# A helical minibinder beside a tryptophan

A tryptophan, with its broad, two-ringed side chain, sits on a helix of our target, a DUF4920 domain-containing protein from an Acidobacteriota bacterium. Together with neighbouring strands and loops, that helix forms the site for an 88-residue minibinder. Every structure and ranking here is computed, and no affinity has been measured.

Target sequence: MIRPASQRVLLSLCALLALVPAARAAEETFGAGVTLTEPTPIARLLAEPDAWVGKRVRVEGKVADVCQMKGCWMEVAESAEARIRVKVEDGVIVFPKDATGRQAVAEGVVESISMSREQYVGWMSHLAEEQGKTFDAAQVGDGPFRLLQLRGEGARLE

Starting binder: DNDELDEEIYEIMEELLEEFKEEYNKKAKKFKSVKDKQKLHEKVKKKFLKKFEKILKNAGLSPKEIKKYLKQFKFKMDVFLIEKLISN

Modelled complex:
Amino acid sequence: MIRPASQRVLLSLCALLALVPAARAAEETFGAGVTLTEPTPIARLLAEPDAWVGKRVRVEGKVADVCQMKGCWMEVAESAEARIRVKVEDGVIVFPKDATGRQAVAEGVVESISMSREQYVGWMSHLAEEQGKTFDAAQVGDGPFRLLQLRGEGARLE
Amino acid sequence: DNDELDEEIYEIMEELLEEFKEEYNKKAKKFKSVKDKQKLHEKVKKKFLKKFEKILKNAGLSPKEIKKYLKQFKFKMDVFLIEKLISN
Repeated sequence: MIRPASQRVLLSLCALLALVPAARAAEETFGAGVTLTEPTPIARLLAEPDAWVGKRVRVEGKVADVCQMKGCWMEVAESAEARIRVKVEDGVIVFPKDATGRQAVAEGVVESISMSREQYVGWMSHLAEEQGKTFDAAQVGDGPFRLLQLRGEGARLE
Repeated sequence: DNDELDEEIYEIMEELLEEFKEEYNKKAKKFKSVKDKQKLHEKVKKKFLKKFEKILKNAGLSPKEIKKYLKQFKFKMDVFLIEKLISN
């Protein structure tokens, strides 16, 4: 009758497995964020501006350009032709100056900057002068003269 | 000399333009929409056009000269607004 009576407590090496956090794409939320679930195509806004002015929409696309001074606007593009500026109030939302190329979701109210013919000619002459060019006012049609943008209230950049 | 008078009028115009920008920027803080900001701009612009016109008349300028300077001042106030709405 042989019973081995050796109780040795093996000290288990507690290997601290460092939990490597899964790398996540940098995601930033701005302003009130995005609350609408259904996007509106930017091309649809541009095709029918009168139907959309004053309405809250969600747009999606790549950031094509960002304000390099105050970060107070970004341009969101679905394609070369389907692009819209998301303008925010100075100091309320600040878009990162290096956001170009990131995926964006933006929410806000569609706005039209309406101009008289005189205002439009004046603005276009001003832009041309900044580039050392002249603007031919005689070729300006009957209107309407407007620029479409989004009054941004929230965004998400990925 | 016409050049000296012209320079003096442009100095006055630039001073009024800065006063206009200050009044617009102060009052615009309470509005969010482009529509309301454009409506405010028309009111403030009308005020400053009248102010400049009075100064030009008191300086003895002809109606033709007054129209010329008022058009330039209106242009500057309009460019300011559009740039503000788009970029700033």

The tryptophan is the target's W123. The binder's third helix lies against it, while the second helix reaches the target strand carrying E111 and I113. A script picks substitutions in the binder, and each new design is compared with the working design, the best so far.

## The nonpolar patch and its edges

What happens with V34A, I82L and L85Y?

Prediction: the design ranks far worse, and the starting binder stays. A34 no longer reaches the target's I113, L82 loses the target's Q119, and Y85 lacks leucine's backbone hydrogen bond to the target's Q149. The binder's V79 also slips off W123, although its E83 gains a hydrogen bond to the target's H126. A poorer fit seems likely, but no one substitution can be blamed.

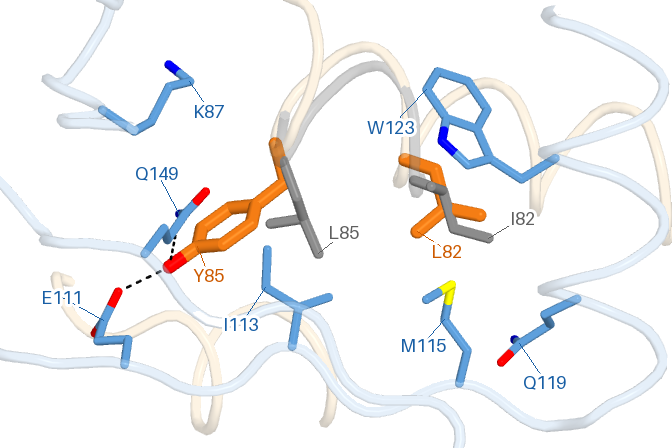
I82L and L85Y near the target's I113, M115 and W123, with old side chains gray, new ones orange and target residues blue. Dashes in these pictures mark polar contacts in a single prediction; the text goes by what most predictions agree on, which may be fewer bonds.

How does the binder respond to E83K and S87E?

Prediction: it ranks about the same, so neither is kept. K83 still touches W123 and removes a negative charge near the target's E130. E87 reaches W123 too, but puts a negative charge back beside E130, so the two effects may cancel.

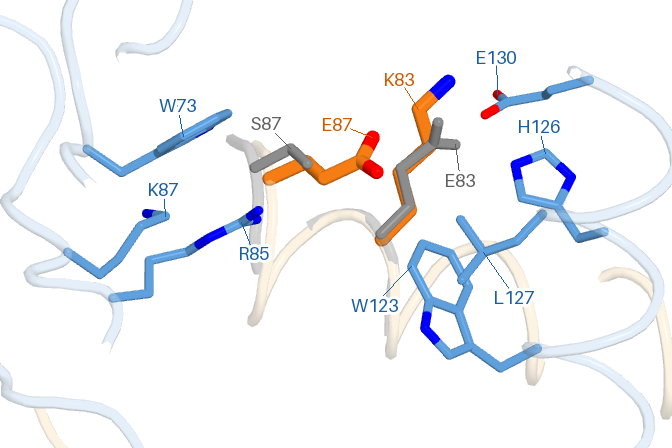
S87E and E83K near the target's W123, H126 and E130.

## The end of the third helix

What do K37E and N88Q do?

Prediction: this pair ranks worse and is dropped. The binder's K37 forms a salt bridge with the target's E89, which a glutamate cannot replace. Q88 gains a backbone hydrogen bond to the target's K87, apparently too little to compensate.

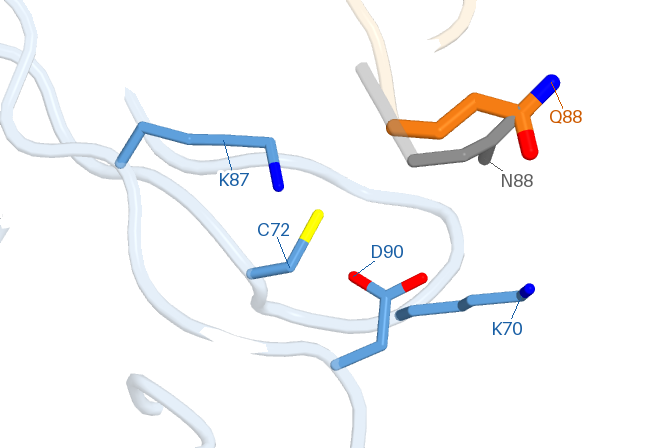
N88Q beside the target's K70, C72, K87 and D90.

And F75H with S87D?

Prediction: the result ranks better and becomes the working design. The binder's S87 only grazes the target, whereas D87 forms a salt bridge with the target's R85. H75 rests against the target's G122 just as phenylalanine does, and the binder's N88 gains contacts with the target's C72 and D90. The new charge pair is the likeliest explanation, though it is not tested alone.

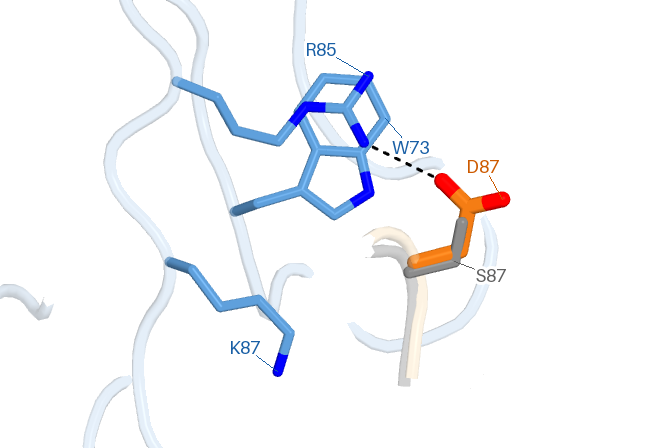
S87D beside the target's W73, R85 and K87.

Do S33A and K84I make a difference?

Prediction: the ranking is essentially unchanged, and the working design stays. Before and after, position 33 skims the target's E111 and R151, and position 84 skims its K87. The binder's N88 loses its new contacts, which suggests they count for little.

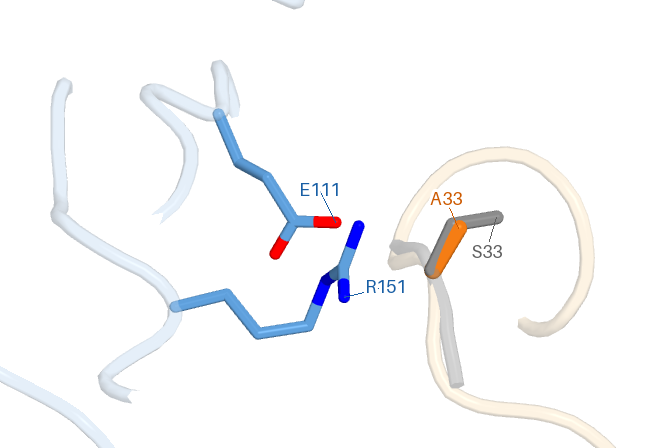
S33A near the target's E111 and R151.

Where do H75V, E83K and N88G lead?

Prediction: to a design that ranks better, and all three carry forward. V75 and G88 make less contact than the residues they replace. K83 gives up a hydrogen bond to the target's H126 but keeps W123 and ends the like-charge pairing with E130. That relief may explain the gain, since this time no E87 brings the charge back.

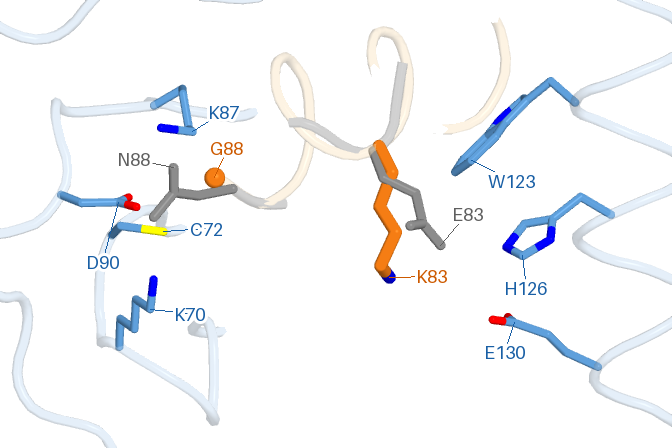
N88G and E83K with the target's C72, D90, W123 and E130.

## Between the target's helix and strands

What about K37F, I82E and D87E?

Prediction: the design ranks far worse and is discarded. It has no reliable docked arrangement, so only the old contacts can guide us. K37F removes the partner of the target's E89, and D87E lengthens a side chain that meets the target's W73 and R85. I82E puts a charge against the target's M115 and W123, where shedding water would probably be costly.

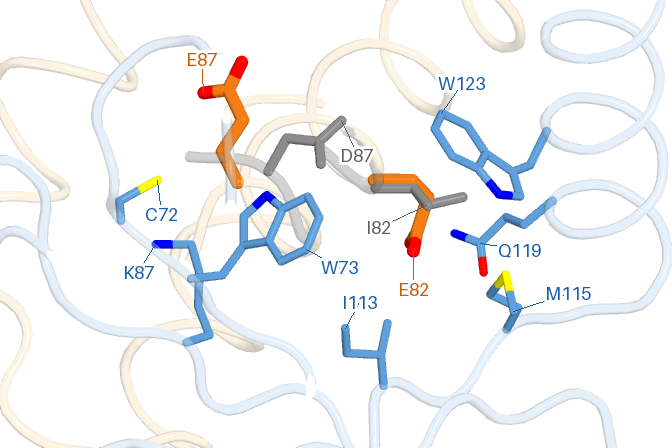
D87E and I82E laid onto the earlier design's pose, near the target's W73, M115 and W123.

How do V34P and L85F fare?

Prediction: they rank worse and are left behind. F85 keeps the hydrogen bond to Q149 and spreads over more of the target, including S112 and L147. P34 loses I113 and the backbone hydrogen bond to E111, consistent with proline having no amide hydrogen to donate. More contact at one position does not guarantee a better design.

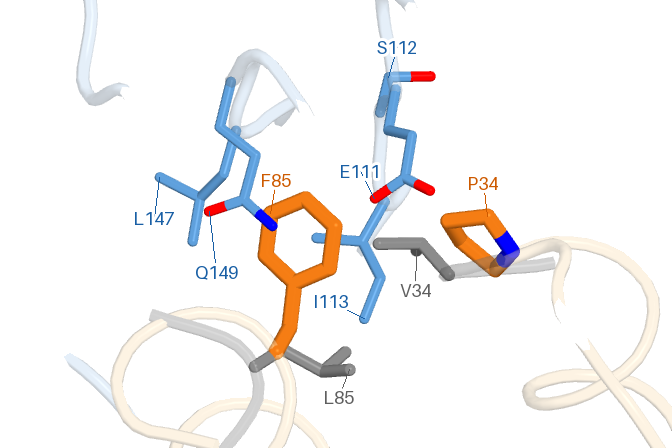
L85F and V34P along the target's E111, I113 and Q149.

What comes of K32R, I82E and I86E?

Prediction: a far worse rank, with no dependable placement on the target, so the working design stands. K32R preserves the charge near the target's R151. The other two replace isoleucines that cover the target's M115, W123 and L147. Even with the target's R85 nearby, carboxylates probably suit this greasy surface poorly.

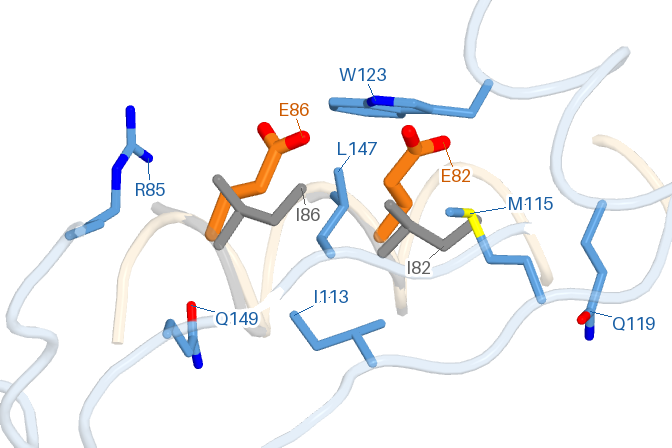
I86E and I82E laid onto the earlier design's pose, near the target's R85, M115, W123 and L147.

What is the effect of F31H, V75W and I86L?

Prediction: this combination ranks worse and is set aside. H31 remains peripheral, and W75 finds no lasting contact despite its size. L86 keeps isoleucine's partners and adds I113, but the binder's L85 loses its hydrogen bond to Q149. The change in branching may nudge the neighbouring backbone.

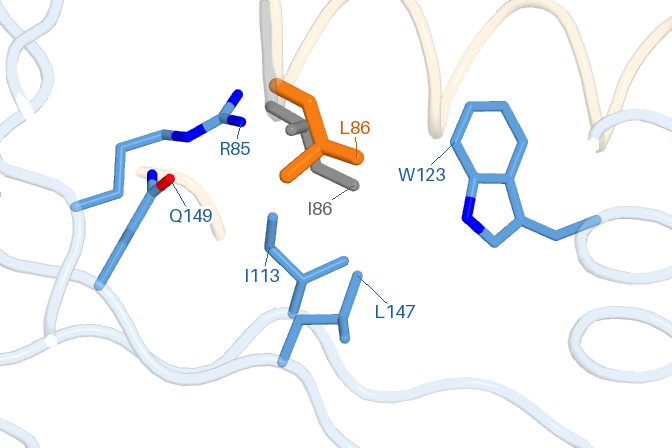
I86L among the target's R85, I113, W123 and L147.

## Around the I113 strand

What follows from S33R and L81S?

Prediction: the pair ranks better and joins the working design. R33, like serine, only brushes the target's E111 and R151, and neither L81 nor S81 holds a contact. Elsewhere, the binder's Q38 settles against I113 and its E42 gains a hydrogen bond to Q119. The benefit may be indirect, as the substituted residues' own contacts do not explain it.

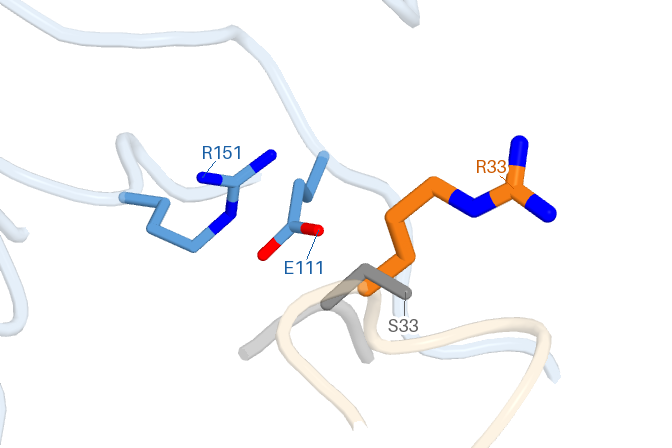
S33R near the target's E111 and R151.

How does the design take K32D, V34F and L85M?

Prediction: it ranks far worse, and none is retained. D32 loses lysine's faint contact with the target. F34 touches more of the strands but lacks valine's hydrogen bond to E111, while M85 keeps I113 and loses the bond to Q149. The binder's D87 also loses its bond to W73. Differently shaped side chains plausibly hold the backbone out of position.

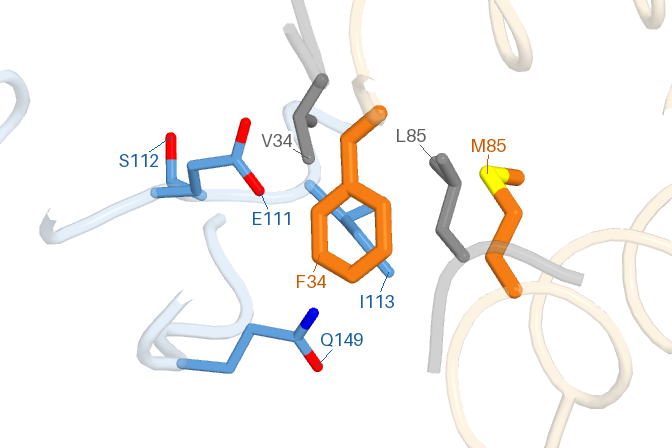
V34F and L85M by the target's E111, S112, I113 and Q149.

What if L85M comes with I82A?

Prediction: the design ranks far worse and is not adopted. A82 still touches the target's M115 but falls short of W123, and M85 makes only glancing contacts. The binder shifts, gaining hydrogen bonds to Q119 while its V34 leaves E111. The two original side chains seem to help hold it in register.

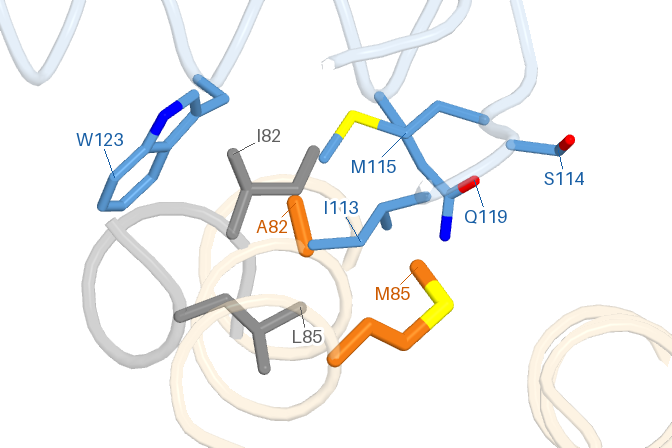
I82A and L85M near the target's I113, M115 and W123.

How do D78A and L85R compare?

Prediction: far worse in rank, with no trustworthy bound model, so both are dropped. Alanine cannot supply D78's side-chain hydrogen bond to the target's Q119. Arginine puts a long, charged group where leucine meets the nonpolar I113. Either could be responsible.

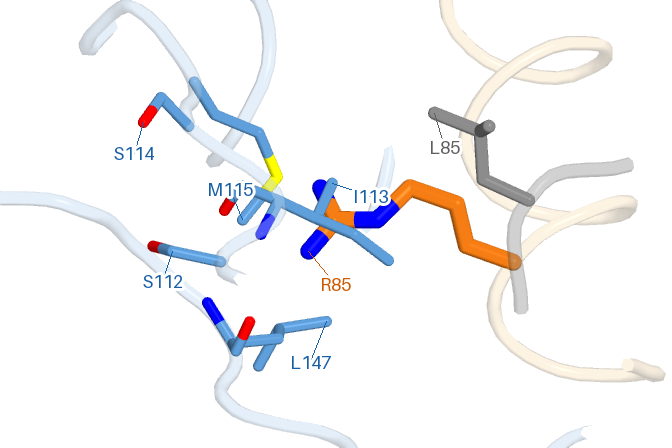
L85R laid onto the earlier design's pose, near the target's I113, M115 and L147.

What happens with R33L and Q38Y?

Prediction: they rank far worse, leaving the working design as it is. L33 stays at the margin. Q38 lies against the target's I113 and hydrogen-bonds to the backbone of S114, and Y38 trades both for Q119. The binder's D87 also loses its bond to W73. Giving up the strand is a plausible cost, though losing R33 may contribute.

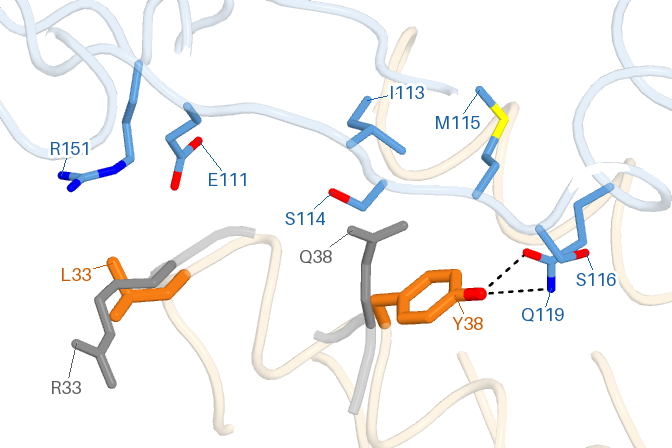
Q38Y and R33L with the target's E111, I113, S114 and Q119.

## What this target wants

The best design overall carries S33R, F75V, L81S, E83K, S87D and N88G. It ranks far better than the start, and its interface is predicted with confidence.

Final binder: DNDELDEEIYEIMEELLEEFKEEYNKKAKKFKRVKDKQKLHEKVKKKFLKKFEKILKNAGLSPKEIKKYLKQFKVKMDVFSIKKLIDG

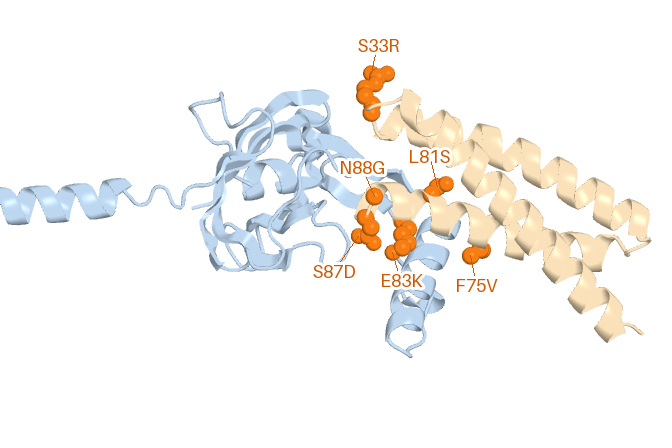
The final complex, with the target pale blue, the binder pale orange and side chains that differ from the start as orange spheres.

The predictions favor branched, nonpolar side chains at the centre: the binder's I82 and I86 against the target's M115, W123 and L147, and its V34 and L85 against I113. The binder's V79 adds cover over G122, W123 and H126. Every design that alters position 34, 82, 85 or 86 ranks lower, although always with more than one substitution in play.

Around that centre, they favor matched polar groups. The binder's D87 pairs with the target's R85 and W73, Q38 bonds to the S114 backbone, and D78 and E42 meet Q119. Lysine at 83 avoids a negative charge near the target's E130, and keeping K37 appears prudent.

The predictions argue against charges on the nonpolar patch, an alanine too short to reach W123, and substitutions that trade the backbone hydrogen bonds to the target's E111 and Q149 for extra bulk.